# A minibinder against a prolyl-tRNA synthetase associated domain

The target is a prolyl-tRNA synthetase associated domain-containing protein from Eubacteriales.

Target sequence: MILQKLDELKIPYQLYPHEPVQTMEDLAAIDETIGVPHCKNLFLCNRQETDFYLLLLQGQKAFRTASVSKQLGVSRLSFGSAENLWRLLRTMPGAISPLGLAFDTSHAVRLLIDRDLAGEEMICVHPLVNDASLVMRRSDLLGKFLDATGHRPIWVDIE

Starting binder sequence: SLEKVFDKLVKKVKKKVKKIETLEDLEKEMVKVLKKAKKLRKKTKDKKDRKIVEKFIDKLHDVFLDRIEELPVTILEAEEFSEKMRETVA

Predicted structure:
């Protein structure tokens, strides 16, 4: 489904099947095999569940939702529900991905990208399933893909 | 004041939670604390007091969210914890 969209956009990618990640050791083994570590994908929202965000950052970076909230000047953010995740990005916990933005036709989700990701040529994300990973050029994600979905990334500085 | 009492309780919970080192123990404490807060909200009929209790629940939620972010857990584990927190206080 999402792979067909990438094909239509002429975005090259490599697909890596694997078992669903259950532990941090599982994730580390998968990342080593692929050679491009997964980025962290955080689906966040306000308490009222009216404002939604997808934050991308390097997999090894720590984050604090309190710090993200302060940087954005918004009320304390927390993880969005699985129901809203499915409704807006057509995926599930453990498979959160910027590729889900293809389904956010109302642009209800704001994409936030940690500035440290600007130095990465390749990005590893889930293809909206939890038993495969997809590697593509970050420039294709931010260019061809986001141009097609109509989302504009907001760059943030995660400490 | 009621807000001051609740702020002291939030600090007490925060101190206890800082000593919890596993996801399983954090989840048990989270369920226990949030179920008690939910009961209090249900018993609170006064509009002003109910708003104060809601803020108390929000602060408790944030204490547990801060702690899960400190533990060596996968993003999936943190997301599942957050979902259970939401269900518990609903």
């Amino acid at each position: 489904m999402i792979l067909q969209k990438l094909d239509e956009l002429k975005i090259p990618y490599q697909l890596y099947p694997h078992e669903p990640v259950q532990t941090m050791e599982d994730l580390a083994a998968i990342d080593e095999t692929i050679g491009v570590p997964h980025c962290k994908n955080l689906f966040l929202c306000n308490r009222q569940e009216t404002d939604f965000y997808l934050l991308l950052l390097q997999g090894q970076k720590a984050f604090r939702t309190a710090s993200v909230s302060k940087q954005l000047g918004v009320s304390r953010l927390s993880f969005g529900s699985a129901e809203n995740l499915w409704r807006l990005l057509r995926t599930m916990p453990g498979a959160i991905s910027p590729l889900g933005l293809a389904f956010d036709t109302s642009h209800a989700v704001r994409l936030l990208i940690d500035r440290d990701l600007a130095g990465e040529e390749m990005i590893c994300v889930h293809p909206l399933v939890n038993d495969a990973s997809l590697v593509m050029r970050r420039s294709d994600l931010l260019g061809k893909f986001l141009d097609a979905t109509g989302h504009r990334p907001i760059w943030v500085d995660i400490e | 004041s009621l807000e001051k009492v609740f702020d002291k309780l939030v600090k007490k919970v925060k101190k206890k939670v800082k000593k919890i080192e596993t996801l399983e123990d954090l989840e048990k404490e989270m369920v226990k604390v949030l179920k008690k807060a939910k009961k209090l909200r249900k018993k609170t009929k006064d509009k002003k007091d109910r708003k104060i209790v809601e803020k108390f629940i929000d602060k408790l939620h944030d204490v547990f969210l801060d702690r899960i972010e400190e533990l060596p857990v996968t993003i999936l584990e943190a997301e599942e914890f957050s979902e259970k927190m939401r269900e518990t206080v609903a």

All structures and binding effects described here are computational predictions, not experimental measurements.

## The third helix and the loop that follows

The first trial changes the binder's threonine 74 to asparagine, and the variant is predicted to bring neither gain nor loss. From the loop between the third and fourth helices, Thr74 rests against target Thr23 and Met24. Asn74 keeps only Thr23, and the salt bridge from binder Arg86 to target Glu49 also lapses. These contacts seem to matter little at this stage, and the starting design remains the current lead.

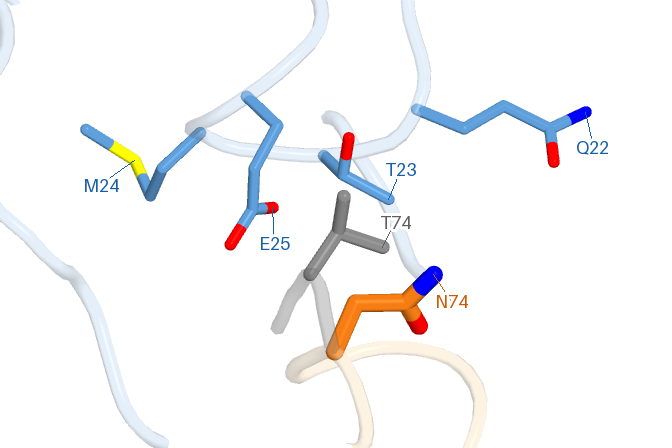
Threonine 74 to asparagine beside target Thr23 and Met24, with the old side chain in gray, the new one in orange and target residues in blue. Here and below, any dashes link polar atoms that lie close in one sampled model; the description keeps to bonds found in a majority of the models.

Changing glutamate 69 to arginine, in the binder's third helix, makes predicted binding far weaker. Glu69 lies against target Phe63, Arg64 and Thr65, and hydrogen bonds to both the backbone and side chain of Thr65. The variant has no reliably modelled placement. Arginine probably fails because it cannot accept hydrogen bonds as a carboxylate does, and brings positive charge near target Arg64 and Arg76.

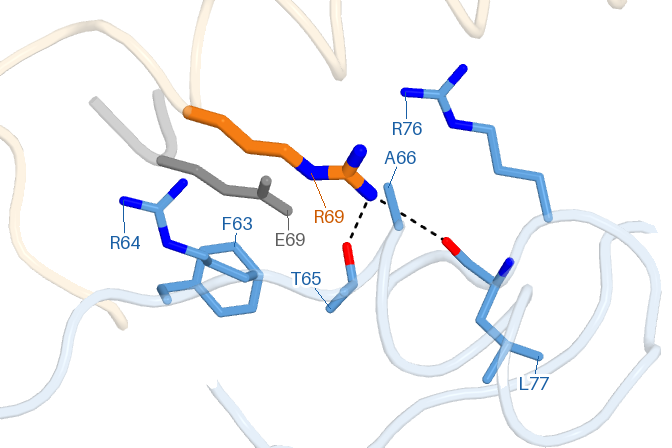
Glutamate 69 to arginine, with target Phe63, Arg64, Thr65 and Arg76.

The next trial combines leucine 65 to histidine, glutamate 69 to tryptophan and glutamate 83 to tryptophan, which together weaken predicted binding severely. In the current lead, binder Leu65 sits against target Ser78 and Phe79, while binder Glu83 only grazes target Ser81 and Ala82. Again the model finds no convincing arrangement. Losing the Glu69 carboxylate is a plausible cause, but the three effects cannot be separated.

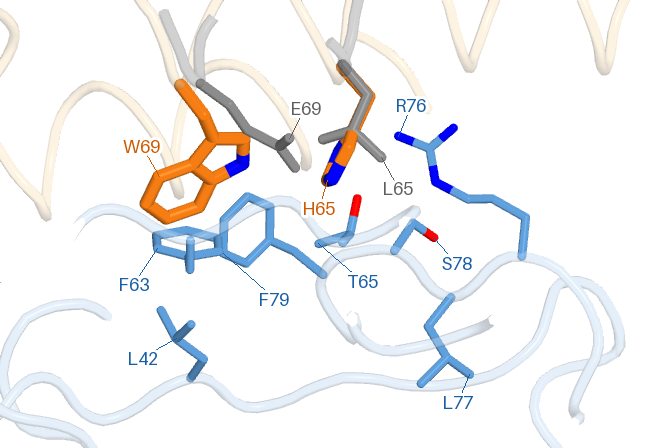
Glutamate 69 to tryptophan and leucine 65 to histidine, with the variant laid onto the earlier design's pose near target Phe63, Thr65, Ser78 and Phe79.

With histidine 61 to phenylalanine, the binder performs better in prediction than the current lead and takes its place. Both rings lie against target Arg47, but phenylalanine may make the better partner, since its face suits a guanidinium group and it has no polar atoms to satisfy. Elsewhere, binder Ser82 gains a hydrogen bond to the backbone of target Phe79, while binder Glu69 and Ile75 lose touch with target Phe63.

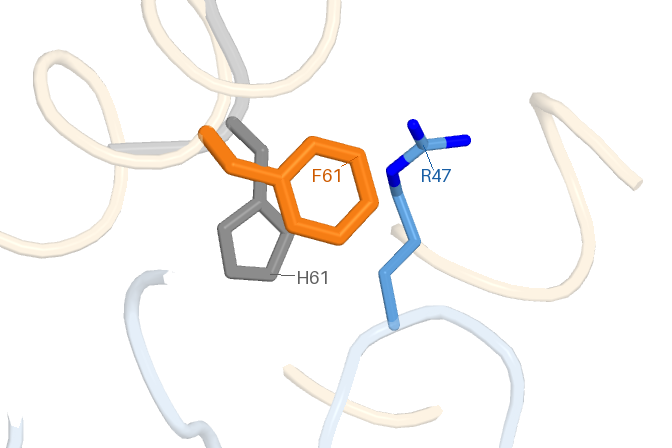
Histidine 61 to phenylalanine beside target Arg47, with the old binder laid onto the new pose.

## The helix pair across target Phe79 and Arg47

Aspartate 62 to tryptophan, isoleucine 75 to valine and serine 82 to phenylalanine, tried together, probably make no real difference to predicted affinity. Trp62 gives up a salt bridge to target Arg76 but still lies against it and reaches target Ser78. Val75 keeps the contacts with target Lys40 and Leu42, and Phe82 stays on target Ser78 and Phe79 without the serine's hydrogen bond.

The binder also shifts, gaining a hydrogen bond from its Thr74 to the backbone of target Gln22, while its Glu54 and Ile57 part from target Arg47. Gains and losses may cancel, and none of these replacements is kept.

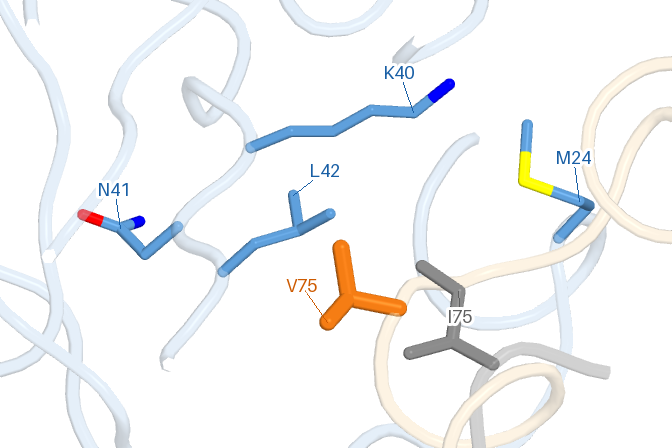
Isoleucine 75 to valine, with target Met24, Lys40, Asn41 and Leu42.

The alanine 78 to methionine variant is predicted to bind better and becomes the current lead. In the binder's fourth helix, Ala78 reaches only target Phe79, whereas Met78 touches target Phe63 as well. The longer, flexible side chain probably fills nonpolar space beside these rings that a methyl group leaves empty.

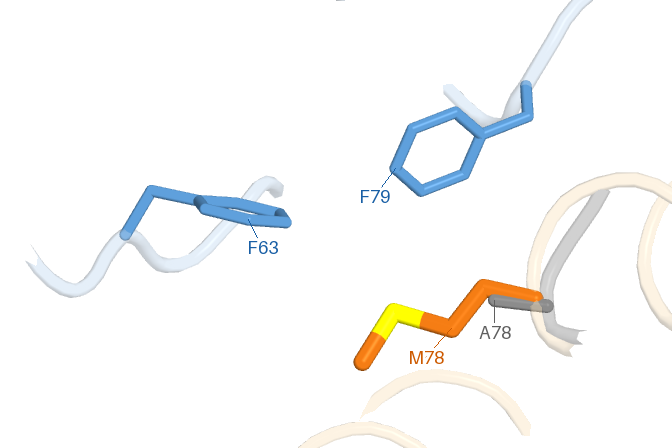
Alanine 78 to methionine, with target Phe63 and Phe79.

Changing that methionine 78 to proline makes computed binding much weaker. Pro78 still meets target Phe79 but not Phe63, and binder Ile75 leaves target Lys40 and Leu42 for Thr23. New contacts, including a hydrogen bond from binder Asp58 to target Ser75, do not compensate. Proline lacks the amide hydrogen that a helix uses, so local distortion may add to the cost of the shorter side chain.

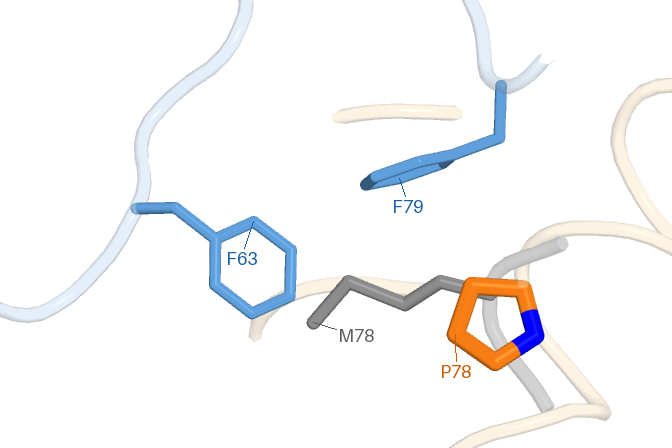
Methionine 78 to proline, with target Phe63 and Phe79.

Isoleucine 57 to valine leaves predicted binding as it is. Either side chain rests against target Arg47 from the binder's third helix, suggesting that the extra carbon of isoleucine contributes little. The current lead retains Ile57.

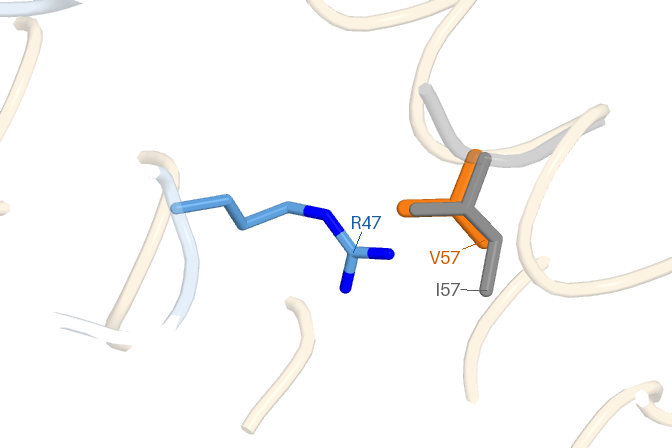
Isoleucine 57 to valine beside target Arg47.

With isoleucine 68 to leucine, glutamate 70 to aspartate and glutamate 79 to methionine, the binder is predicted to outperform the current lead, and all three replacements are carried forward. Position 68 makes no lasting contact with the target in either form. Glu70 only brushes target Arg64, whereas Asp70 forms a salt bridge with it. Binder Met79 keeps the glutamate's contact with target Phe79 and adds target Pro93, which binder Leu76 now touches too.

Better charge pairing and a nonpolar side chain on a nonpolar surface are both reasonable explanations, though the trial isolates neither. The gain comes despite binder Glu83 approaching the like charge of the target's own Glu83.

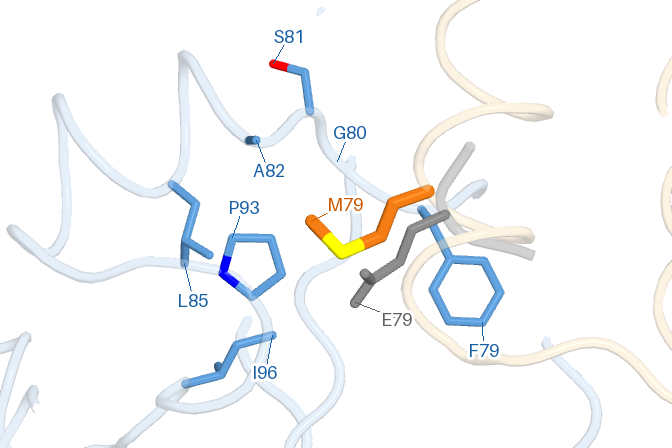
Glutamate 79 to methionine, with target Phe79, Pro93 and neighboring residues including Leu85 and Ile96.

## Polar contacts on either side of the nonpolar patch

Glutamate 69 to phenylalanine brings what is probably a large loss in predicted affinity. In the current lead, Glu69 forms salt bridges with target Arg64 and Arg76 as well as its hydrogen bonds to target Thr65. Phe69 trades these for contact with target Phe63 and Phe79, and the salt bridges from binder Asp66 and Asp70 disappear too. Together with the arginine result, this suggests that the carboxylate holds a polar network that aromatic packing cannot replace.

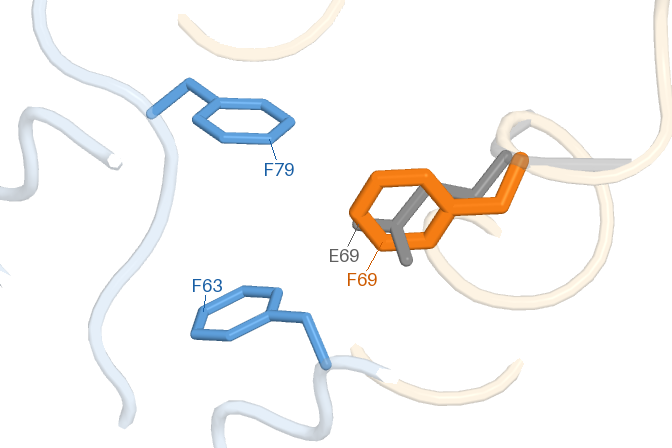
Glutamate 69 to phenylalanine near target Phe63 and Phe79, with the old binder laid onto the new pose.

The variant carrying leucine 65 to methionine, leucine 76 to glycine and arginine 86 to lysine is predicted to bind worse and is dropped. Binder Met65 adds target Phe79 to the leucine's contacts with target Arg76 and Ser78, but Gly76 gives up target Pro93. Lys86 preserves the arginine's hydrogen bonds to target Ser78 and the Phe79 backbone, yet loses the salt bridge to target Glu49 and the contact with target Cys45. Either loss could contribute, as could glycine's tendency to loosen a helix.

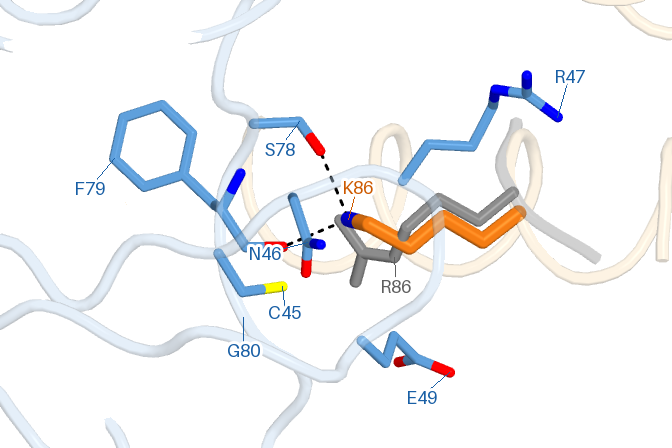
Arginine 86 to lysine, with target Cys45, Arg47, Glu49, Ser78 and Phe79.

Aspartate 70 to glutamine, methionine 78 to serine and arginine 86 to methionine jointly make predicted binding far weaker. Neutral Gln70 loses the salt bridge to target Arg64. Binder Ser78 still touches target Phe79, but offers little nonpolar surface. Met86 lies along target Cys45, Arg47 and Glu49 as arginine does, without the salt bridge or hydrogen bonds. The decline may reflect losses in all three places, and no one replacement can be blamed.

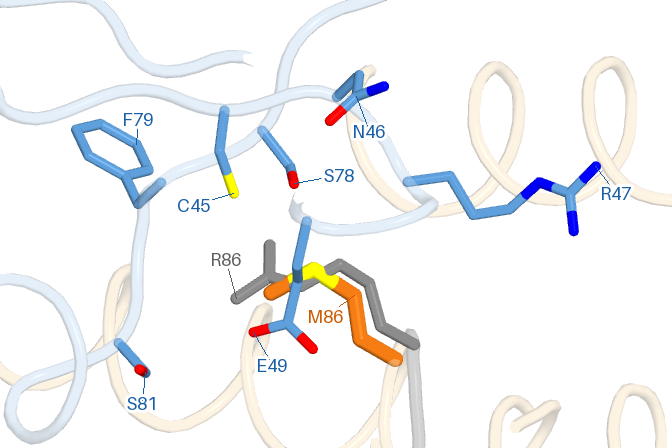
Arginine 86 to methionine, with target Cys45, Arg47, Glu49, Ser78 and Phe79.

## The target-facing side of the fourth helix

The modelled effect of methionine 78 to tyrosine is to weaken binding. In the current lead, Met78 now makes steady contact only with target Phe79. Tyr78 adds target Phe63 and a hydrogen bond to target Thr65, while binder Glu69 no longer packs against that threonine. The rigid ring may crowd the Glu69 site, which would explain why the added contacts do not help.

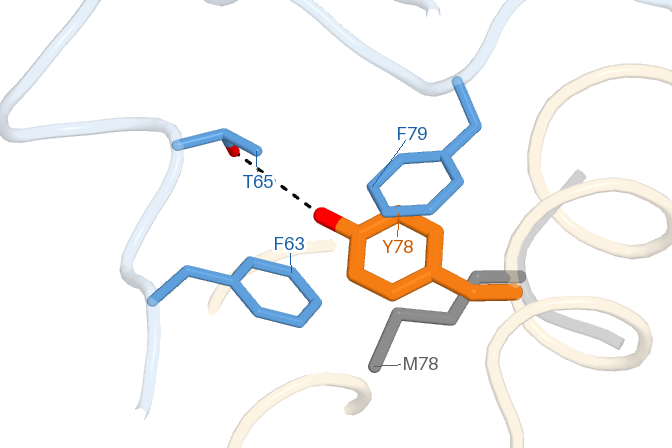
Methionine 78 to tyrosine, with target Phe63, Thr65 and Phe79.

With methionine 78 to leucine, predicted binding is on par with the current lead. Leucine rests on target Phe79 just as methionine does, so the position appears to need a medium-sized aliphatic side chain more than sulfur itself. Met78 stays.

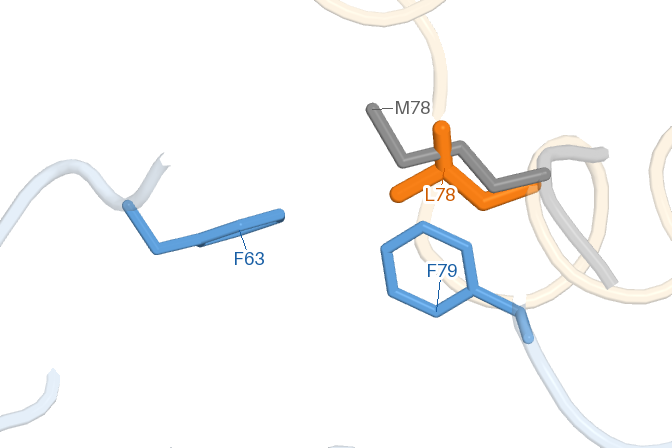
Methionine 78 to leucine, with target Phe63 and Phe79.

Leucine 76 to tryptophan probably makes no real difference to computed affinity. Both side chains meet target Pro93, and the larger ring finds no further partner. There seems to be room for bulk here but no reward for it, and the binder keeps Leu76.

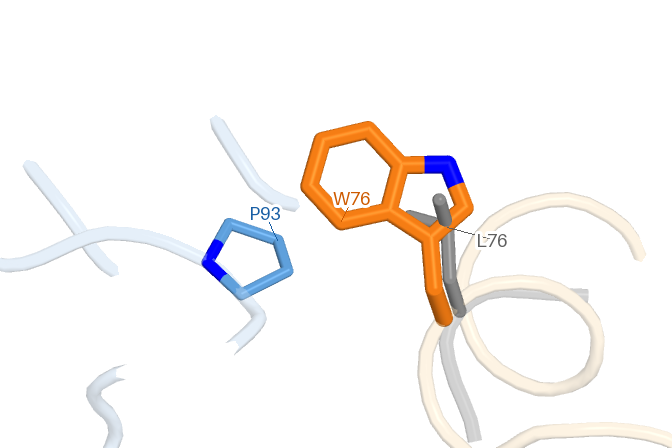
Leucine 76 to tryptophan beside target Pro93.

The arginine 86 to alanine variant is predicted to bind worse and is set aside. Ala86 barely reaches target Glu49, forfeiting the salt bridge, the hydrogen bonds to target Ser78 and the Phe79 backbone, and the packing along target Cys45 and Arg47. Made alone, this replacement supports a real role for arginine's reach and polar tip, consistent with the combined variants containing lysine or methionine here.

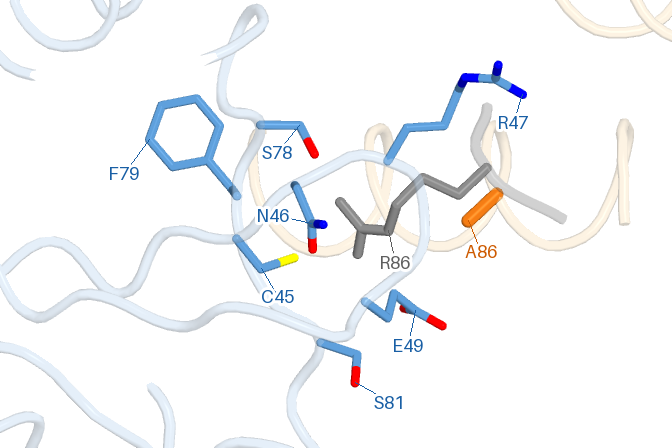
Arginine 86 to alanine, with target Cys45, Arg47, Glu49, Ser78 and Phe79.

## The assembled interface

The best design carries histidine 61 to phenylalanine, isoleucine 68 to leucine, glutamate 70 to aspartate, alanine 78 to methionine and glutamate 79 to methionine. It is predicted to bind far better than the starting design, and its interface is modelled with confidence.

Final binder sequence: SLEKVFDKLVKKVKKKVKKIETLEDLEKEMVKVLKKAKKLRKKTKDKKDRKIVEKFIDKLFDVFLDRLEDLPVTILEMMEFSEKMRETVA

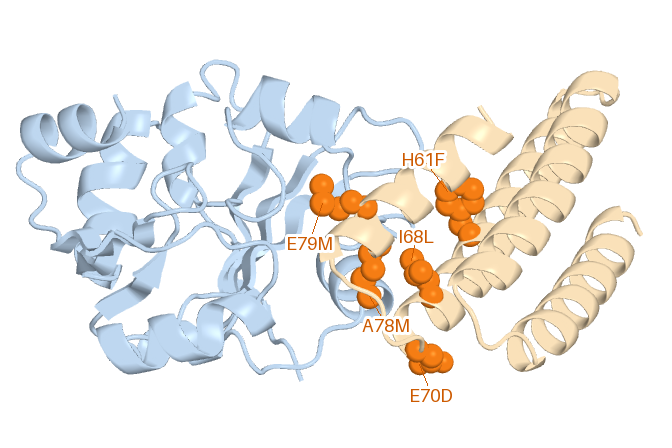
The whole final complex, with the target in pale blue, the binder in pale orange and side chains that differ from the start as orange spheres.

The predictions favor an acidic third helix facing the target's arginines. Binder Glu69 is central, pairing with target Arg64 and Arg76 and hydrogen bonding to target Thr65, with binder Asp62, Asp66 and Asp70 forming salt bridges alongside. Target Arg47 is well served by phenylalanine at binder position 61, accompanied by Glu54 and Asp58.

On the fourth helix, they favor methionine or leucine at position 78 against target Phe79, and arginine at 86 to reach target Glu49, Ser78 and the Phe79 backbone. Binder Met79 suits target Phe79 and Pro93, although its benefit, like that of Asp70, is seen only in combination. Binder positions 57, 74 and 76 tolerate the single replacements tried without gaining from them. The predictions argue against a basic or aromatic residue at binder position 69, proline or tyrosine at 78, and trimming the long side chain at 86 down to alanine.